# Side-chain replacements in a minibinder against a nucleotidyltransferase domain

The target is a polymerase beta nucleotidyltransferase domain-containing protein from a Latescibacteria bacterium.

Target sequence: MFETDVLDRALKARRGQRNRERVALIDHVASALRVCREKYGVREAFIVGSLIFPHRWDHKSDVDVAIGGASNHILDVMKVVEDVVERDVDVIDLDLHMSADRFRKKGMKIYG

Starting binder sequence: MTPEERAIVEALFSDPDFEVPRLDRAAFERLYSLVQAYAYERGLSGPIRRRAKRRVRRAARRAAQ

The predicted pose of the binder on its target:
Amino acid sequence: MFETDVLDRALKARRGQRNRERVALIDHVASALRVCREKYGVREAFIVGSLIFPHRWDHKSDVDVAIGGASNHILDVMKVVEDVVERDVDVIDLDLHMSADRFRKKGMKIYG
Amino acid sequence: MTPEERAIVEALFSDPDFEVPRLDRAAFERLYSLVQAYAYERGLSGPIRRRAKRRVRRAARRAAQ
């Protein structure tokens, strides 16, 4: 039988590890988006969705990004980010999205 | 959105057996963005939107081979 403080420490360590994984994934996505700026001229980029919210993210979550100035390169950006994170990536085109300002307001800006 | 583009987008959301036609690269790029805009305009759920986007992505990858 575990003592209460042993269980509390184990749960805290689990939350800490999950948060470190989330932050590391954010760093990898941000680096990939900077590559896209250099390769494709993407004008602005944001990370959106569950990845930027500690309590909403888990290891099964998709990666969501929003980009502007790259309508002809949506699939290129998607591939670059997918190759880094090895999971499905949703790319939101800010140039064609009627709610683009919502993503700019709520998202984590990487550049632009 | 052209009438042809609208028909494809609507079919992606209404017909599970619809086959995305072979398109050039620029058309796939545009279709992907239109699917996203359409789904948000109509308030469609995330899973429904992602499924349609996956179908477009898979078709684009097949056409690139």
């Amino acid at each position: 039988m575990f003592e209460t403080d042993v269980l509390d420490r184990a749960l805290k360590a689990r939350r800490g590890q999950r948060n470190r994984e989330r932050v590391a994934l954010i760093d990898h996505v941000a680096s990939a988006l900077r590559v896209c700026r250099e390769k494709y001229g993407v004008r602005e980029a944001f990370i959106v969705g569950s990845l930027i919210f500690p309590h909403r993210w888990d290891h099964k979550s998709d990666v969501d990004v929003a980009i502007g100035g790259a309508s002809n390169h949506i699939l290129d950006v998607m591939k670059v980010v997918e190759d880094v994170v090895e999971r499905d990536v949703d790319v939101i085109d800010l140039d064609l999205h009627m709610s683009a300002d919502r993503f700019r307001k709520k998202g984590m800006k990487i550049y632009g | 959105m052209t009438p042809e583009e609208r028909a494809i987008v609507e079919a992606l959301f209404s017909d599970p057996d619809f086959e995305v036609p072979r398109l050039d690269r620029a058309a796939f790029e545009r279709l992907y963005s239109l699917v996203q805009a359409y789904a948000y305009e109509r308030g469609l759920s995330g899973p429904i939107r992602r499924r349609a986007k996956r179908r477009v992505r898979r078709a684009a990858r097949r056409a690139a081979q």

Every structure and every change in binding described here is a computer prediction, not an experimental observation.

1. We begin on the binder's second helix with Glu41 to Asp. The glutamate rests against the target's Met98. The modelled interface holds level, and the starting design remains the incumbent, our best so far. The shorter aspartate makes no lasting contact with the target, which suggests that touching Met98 from here contributes little.

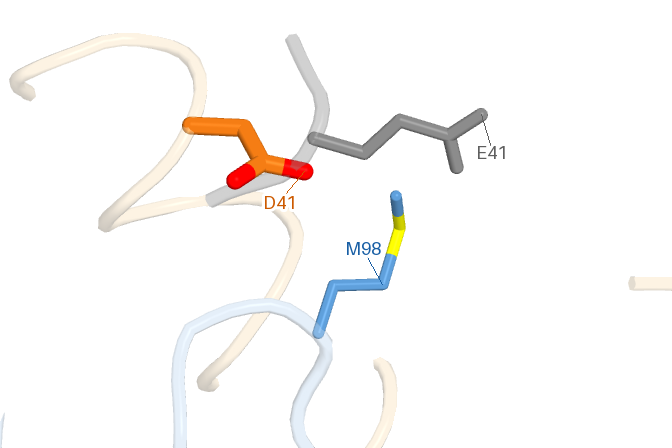
Glu41 to Asp beside the target's Met98, with the old side chain in gray, the new one in orange and target residues in blue. In every panel, a dashed line is a polar contact in that particular model; the text counts only contacts that most of the models share.

2. Next, on the third helix, comes Arg49 to Gln. The arginine forms a salt bridge with Asp90, on a target strand. Again the modelled interface is essentially unchanged, and the incumbent stays. Glutamine has no steady partner, while the binder's Tyr32 and Gln36 pick up hydrogen bonds to the target backbone. The bridge may be dispensable because the binder's Arg50 and Lys53 also pair with Asp90.

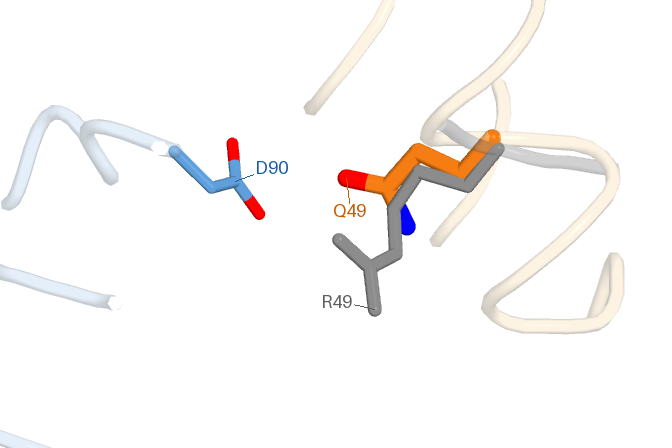
Arg49 to Gln, shown with the target's Asp90.

3. Further along that helix we try Arg57 to Phe. The arginine lies against the target's Met78 and forms salt bridges with Glu82 and Asp88. The modelled interface improves, and this mutant becomes the incumbent. Phenylalanine packs against Leu75, Met78, Lys79 and Glu82, along one face of a target helix, and the binder's Arg54 now reaches Asp88. A broad ring probably covers these nonpolar side chains and carbon stems well enough to outweigh the lost bridges.

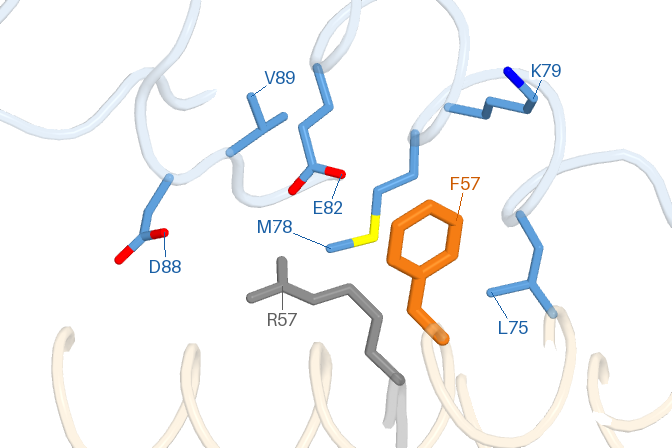
Arg57 to Phe among the target's Leu75, Met78, Lys79, Glu82, Asp88 and Val89.

4. Back on the second helix, the replacement is Tyr32 to Phe. In the incumbent, the ring sits against the target's Ile74, Leu75 and Met78, and its hydroxyl hydrogen-bonds to the backbone of Val91. Here the modelled interface improves greatly, so we carry Phe32 forward with Phe57. The ring keeps its hydrophobic partners and gives up the hydrogen bond. Plausibly, burying a hydroxyl beside this greasy patch costs more than the bond repays.

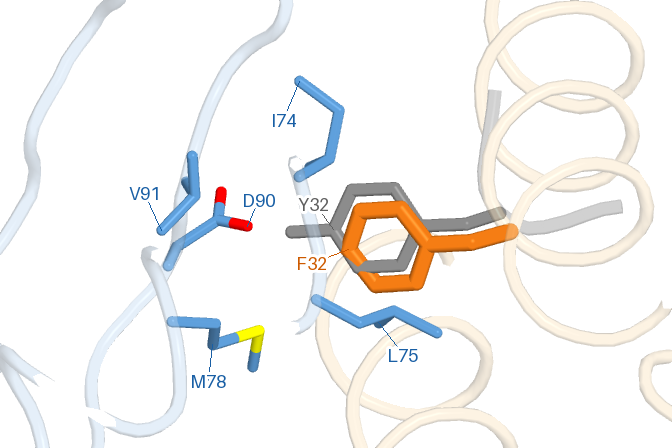
Tyr32 to Phe with the target's Ile74, Leu75, Met78, Asp90 and Val91.

5. This mutant combines Ser33 to Gly with Gln36 to Leu. The serine just grazes the target's Asp93 and Leu96, while the glutamine lies against Asp93 and hydrogen-bonds to its backbone. The modelled interface deteriorates sharply, and we keep the incumbent. No reliable bound arrangement emerges. Leucine cannot supply that hydrogen bond and glycine tends to loosen a helix, but we cannot tell which matters more.

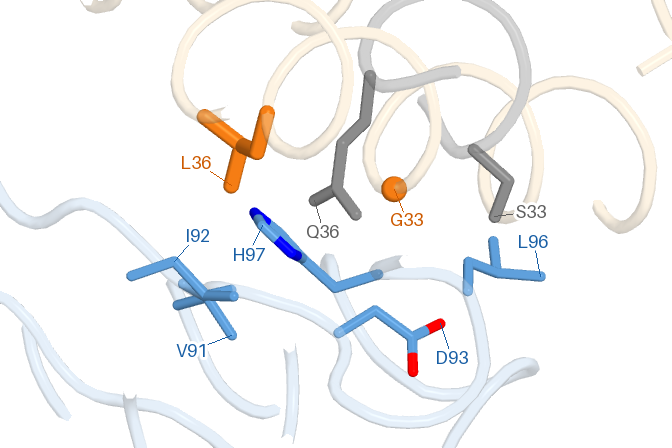
Ser33 to Gly and Gln36 to Leu near the target's Val91, Ile92, Asp93, Leu96 and His97.

6. Now consider Arg25 to Pro, early in the second helix. The arginine hydrogen-bonds to the target's His73 and the backbone of Asn72, and forms a salt bridge with Asp76. The modelled interface is about as good as before, leaving the incumbent in place. Proline retains none of these contacts, so they appear not to be essential. It may help that proline is often comfortable near the start of a helix.

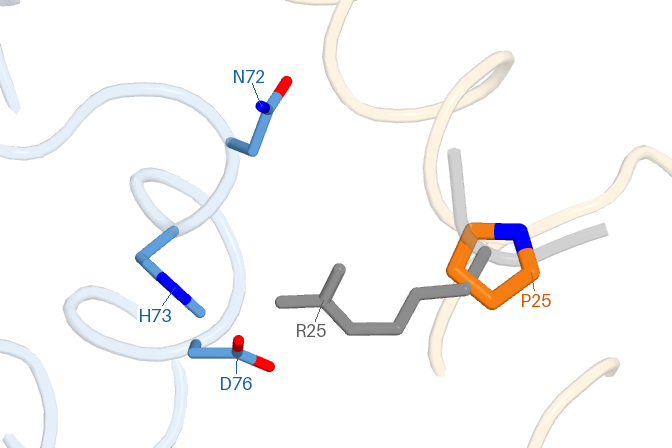
Arg25 to Pro opposite the target's Asn72, His73 and Asp76.

7. We pair Phe57 to Ile with Ala60 to Gly. The ring covers the target's Leu75, Met78, Lys79 and Glu82, and the alanine lightly brushes Leu75. A large deterioration of the modelled interface follows, and the pair is dropped. The binder shifts on the target, with isoleucine meeting Ile74 and Leu75 and glycine making no stable contact. Losing the ring's coverage could be responsible, as could a more flexible helix.

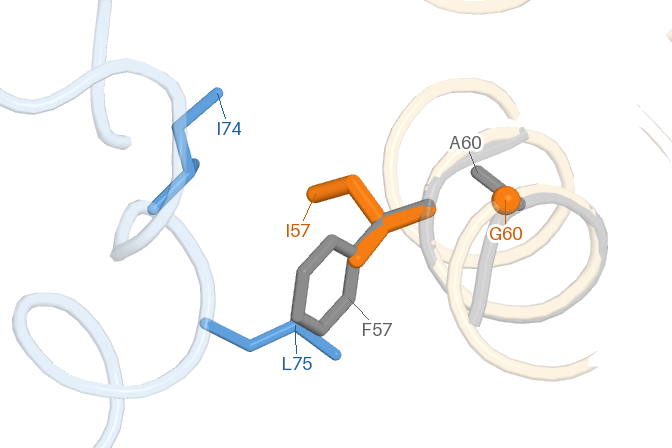
Phe57 to Ile and Ala60 to Gly near the target's Ile74 and Leu75, with the old binder superimposed on the new pose.

8. At the same positions we try Phe57 to Leu and Ala60 to Arg, again starting from the ring on the target helix and the alanine at the edge of Leu75. The modelled interface deteriorates severely, so the incumbent stands. The binder's placement becomes uncertain. Leucine may cover too little surface, or a long, charged arginine may sit badly beside the target's Leu75; this mutant does not separate the two.

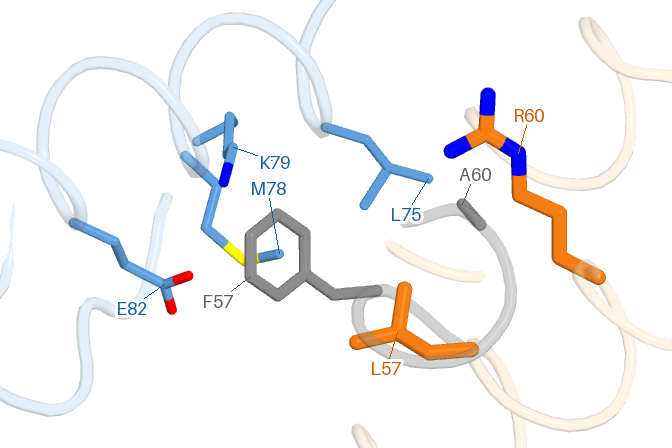
Phe57 to Leu and Ala60 to Arg with the target's Leu75, Met78, Lys79 and Glu82.

9. The next pair is Tyr40 to Trp and Arg61 to Lys. The tyrosine packs against and hydrogen-bonds to His97, in a target loop. The arginine bridges to the target's Glu82 and Asp83 and lies against the like-charged Lys79. The modelled interface deteriorates, and neither replacement is kept. Tryptophan preserves the His97 interactions and adds Ile92 and Leu96, while lysine retains only the Glu82 bridge. The losses at position 61 may outweigh the extra packing, or the larger ring may fit awkwardly.

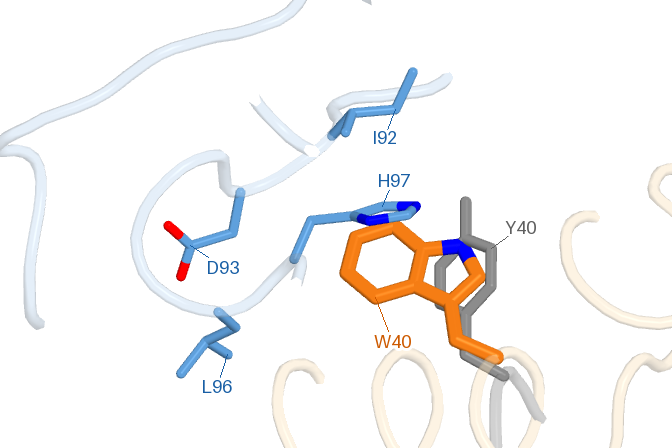
Tyr40 to Trp beside the target's Ile92, Asp93, Leu96 and His97.

10. Here we make a single replacement, Tyr40 to Lys, at the ring that contacts the target's His97. The modelled interface deteriorates markedly, and we stay with tyrosine. No dependable binding position is found. A flexible, charged chain is probably a poor substitute for a flat aromatic surface against the histidine.

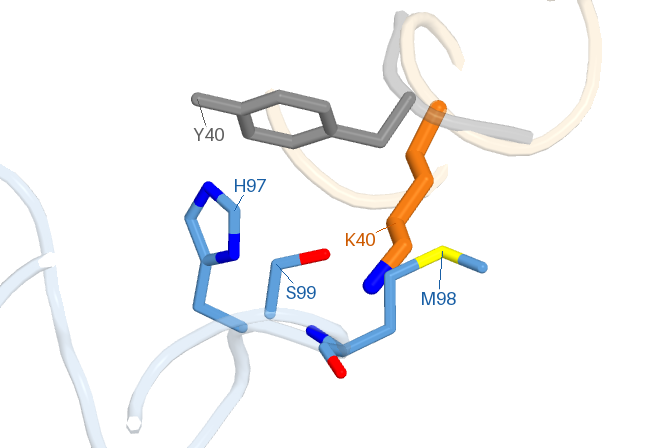
Tyr40 to Lys near the target's His97, Met98 and Ser99, with the mutant superimposed on the earlier design's pose.

11. On the third helix we turn to Arg50 to Glu. The arginine forms a salt bridge with the target's Asp62 and rests against Asp90. The result is a steep deterioration of the modelled interface, and the incumbent is retained. The mutant has no well-defined docking position. With the target's Asp64 also nearby, glutamate would bring negative charge into an acidic cluster, likely turning attraction into repulsion.

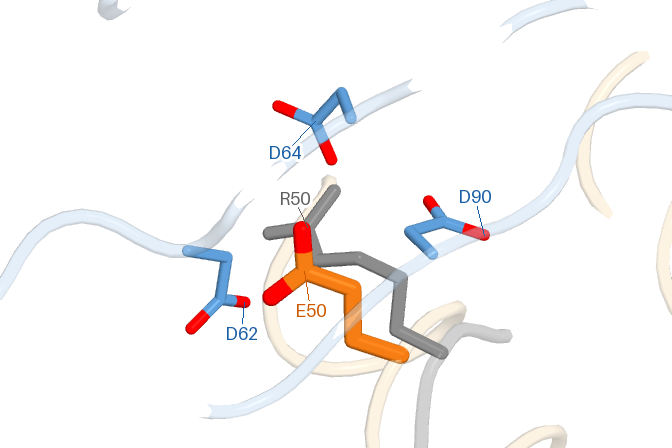
Arg50 to Glu facing the target's Asp62, Asp64 and Asp90.

12. We return to the ring lying across the target's Leu75, Met78, Lys79 and Glu82, with Phe57 to Gly alone. The modelled interface deteriorates heavily, so Phe57 stays. The model cannot settle on a complex. Glycine removes the side chain's packing and favors helices poorly. The result fits the idea that this site wants a broad surface, as the isoleucine and leucine mutants suggested less directly.

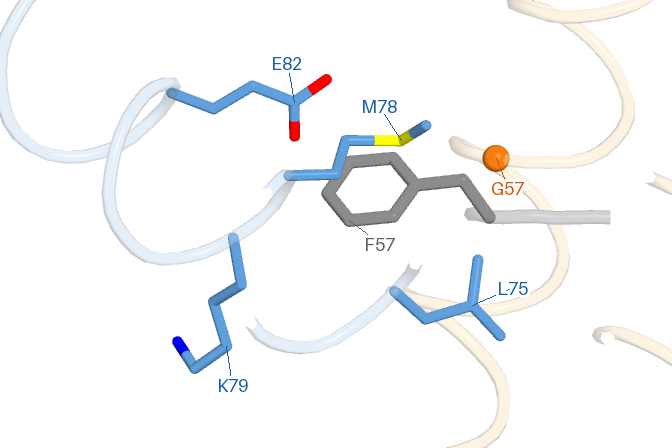
Phe57 to Gly with the target's Leu75, Met78, Lys79 and Glu82.

13. This mutant joins Glu29 to Ile with Lys53 to Trp. The glutamate lies along the target from Asn72 to Leu75 and hydrogen-bonds to the backbone of Ile74 and Leu75, close to the like-charged Asp76. The lysine bridges to the target's Asp90 and hydrogen-bonds to the Val91 backbone. The modelled interface deteriorates drastically, and both replacements are discarded. No trustworthy pose remains. Each removes polar interactions and introduces a bulky hydrophobic shape, so either could be the cause.

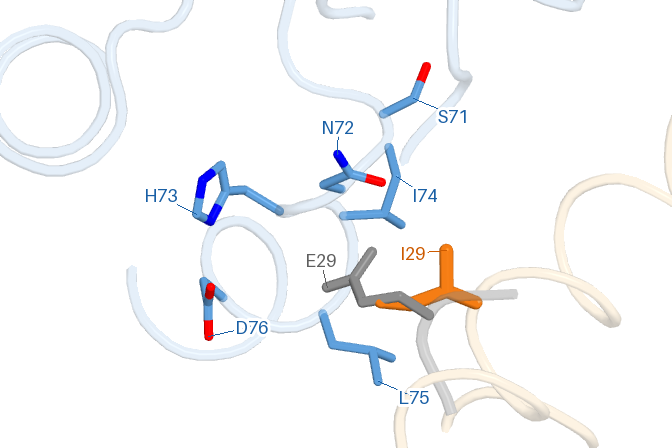
Glu29 to Ile beside the target's Ser71, Asn72, His73, Ile74, Leu75 and Asp76.

14. Now we combine Arg25 to Leu with Lys53 to Arg. The original arginine engages the target's Asn72, His73 and Asp76, and the lysine holds Asp90 and the Val91 backbone. The incumbent remains, because the modelled interface deteriorates by a wide margin. The bound position is again uncertain. Arginine preserves the charge at position 53, though its wider tip might not fit there; with two replacements, that is only a possibility.

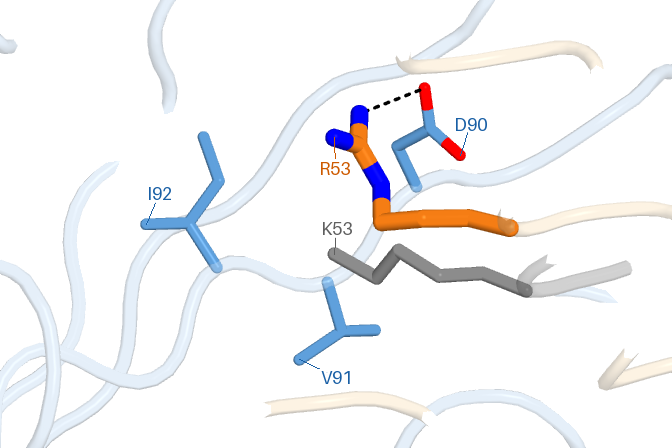
Lys53 to Arg alongside the target's Asp90, Val91 and Ile92.

15. On the second helix we try Phe28 to Trp with Ser33 to Val. Both original residues make only glancing contact, the phenylalanine with the target's Leu75 and the serine with Asp93 and Leu96. The modelled interface deteriorates strongly, and the pair is set aside. Tryptophan still only skims Leu75. Valine packs against Leu96, but the binder's Gln36 loses its backbone hydrogen bond to Asp93, and Arg25 and Glu29 also lose contacts. Added bulk at either position may disturb the seating of the helix.

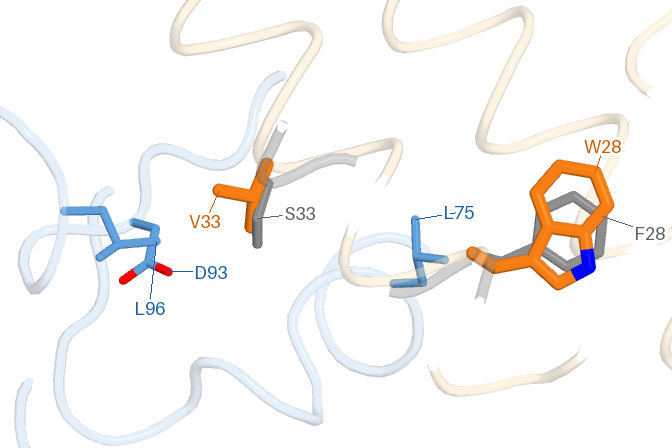
Phe28 to Trp and Ser33 to Val with the target's Leu75, Asp93 and Leu96.

16. We now take Arg25 to Leu by itself, replacing the side chain that engages the target's Asn72, His73 and Asp76. The modelled interface deteriorates sharply, and Arg25 is kept. Leucine finds no lasting partner. Proline gave up the same interactions without penalty, so the contacts do not explain the difference. Since leucine alone does this much harm, mutant 14 tells us little about arginine at position 53.

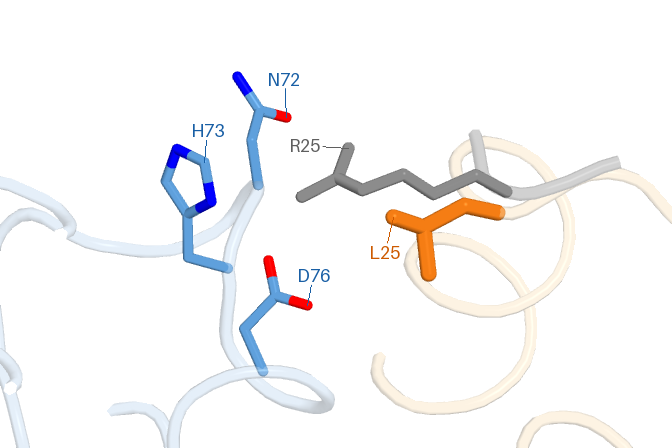
Arg25 to Leu opposite the target's Asn72, His73 and Asp76.

17. Nearby, we pair Ala26 to Leu with Glu29 to Ala. The alanine has no regular target contact, while the glutamate runs along Asn72 to Leu75, making its backbone hydrogen bonds near Asp76. The modelled interface improves, and this mutant becomes the incumbent. Leu26 and Ala29 both pack against the target's Asn72, and the binder's Arg25 loses its bond to His73. The gain may come from leucine's new packing, from removing a negative charge near Asp76, or from both.

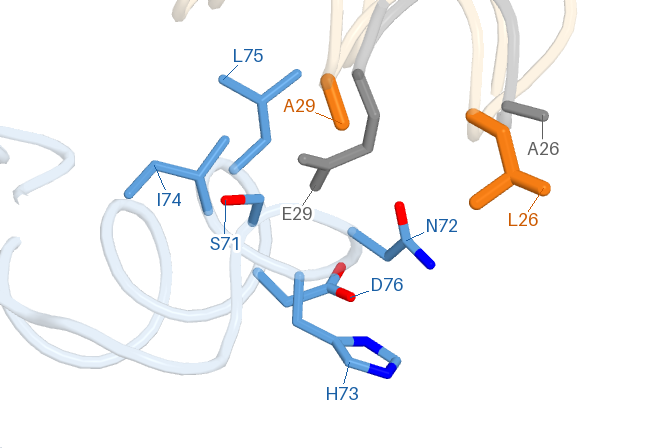
Ala26 to Leu and Glu29 to Ala beside the target's Ser71, Asn72, His73, Ile74, Leu75 and Asp76.

That mutant is the best design overall. It carries Leu26, Ala29, Phe32 and Phe57, and its confidently modelled interface is greatly improved over the starting one.

Final binder sequence: MTPEERAIVEALFSDPDFEVPRLDRLAFARLFSLVQAYAYERGLSGPIRRRAKRRVFRAARRAAQ

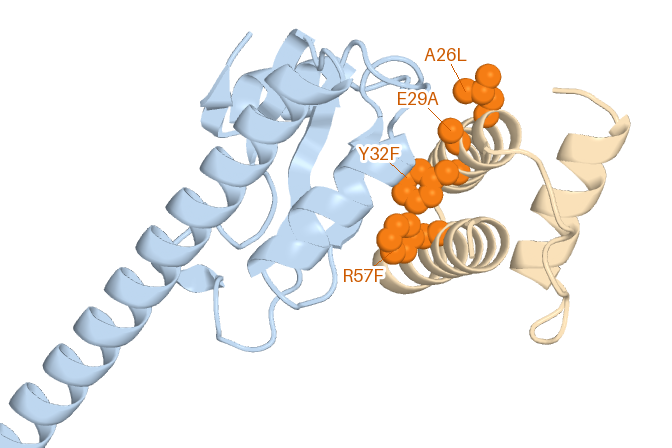
The whole final complex, with the target in pale blue, the binder in pale orange and the side chains that differ from the start as orange spheres.

So what does this target want? The predictions favor, above all, nonpolar rings against the helix bearing its Ile74, Leu75 and Met78. Phenylalanine does better than tyrosine at binder position 32 and better than arginine at 57, even at the cost of polar bonds. At the target's Asn72, they favor Leu26 with a small, neutral Ala29, a pair tested only together.

Around this core, the predictions favor positive charge at binder position 50, facing the target's Asp62 and Asp90, and tyrosine at 40 against His97. The binder's Lys53 and Gln36 hydrogen-bond to the target strand and a small Ser33 fits beside them. These are sensible to keep, although none was replaced alone. The contacts made by the binder's Glu41 and Arg49 appear expendable.

The predictions argue against glutamate at binder position 50, lysine at 40, glycine at 57 and leucine at 25, where arginine and proline both serve. More tentatively, they discourage aliphatic substitutes for Phe57 and extra bulk at positions 28, 33 and 53.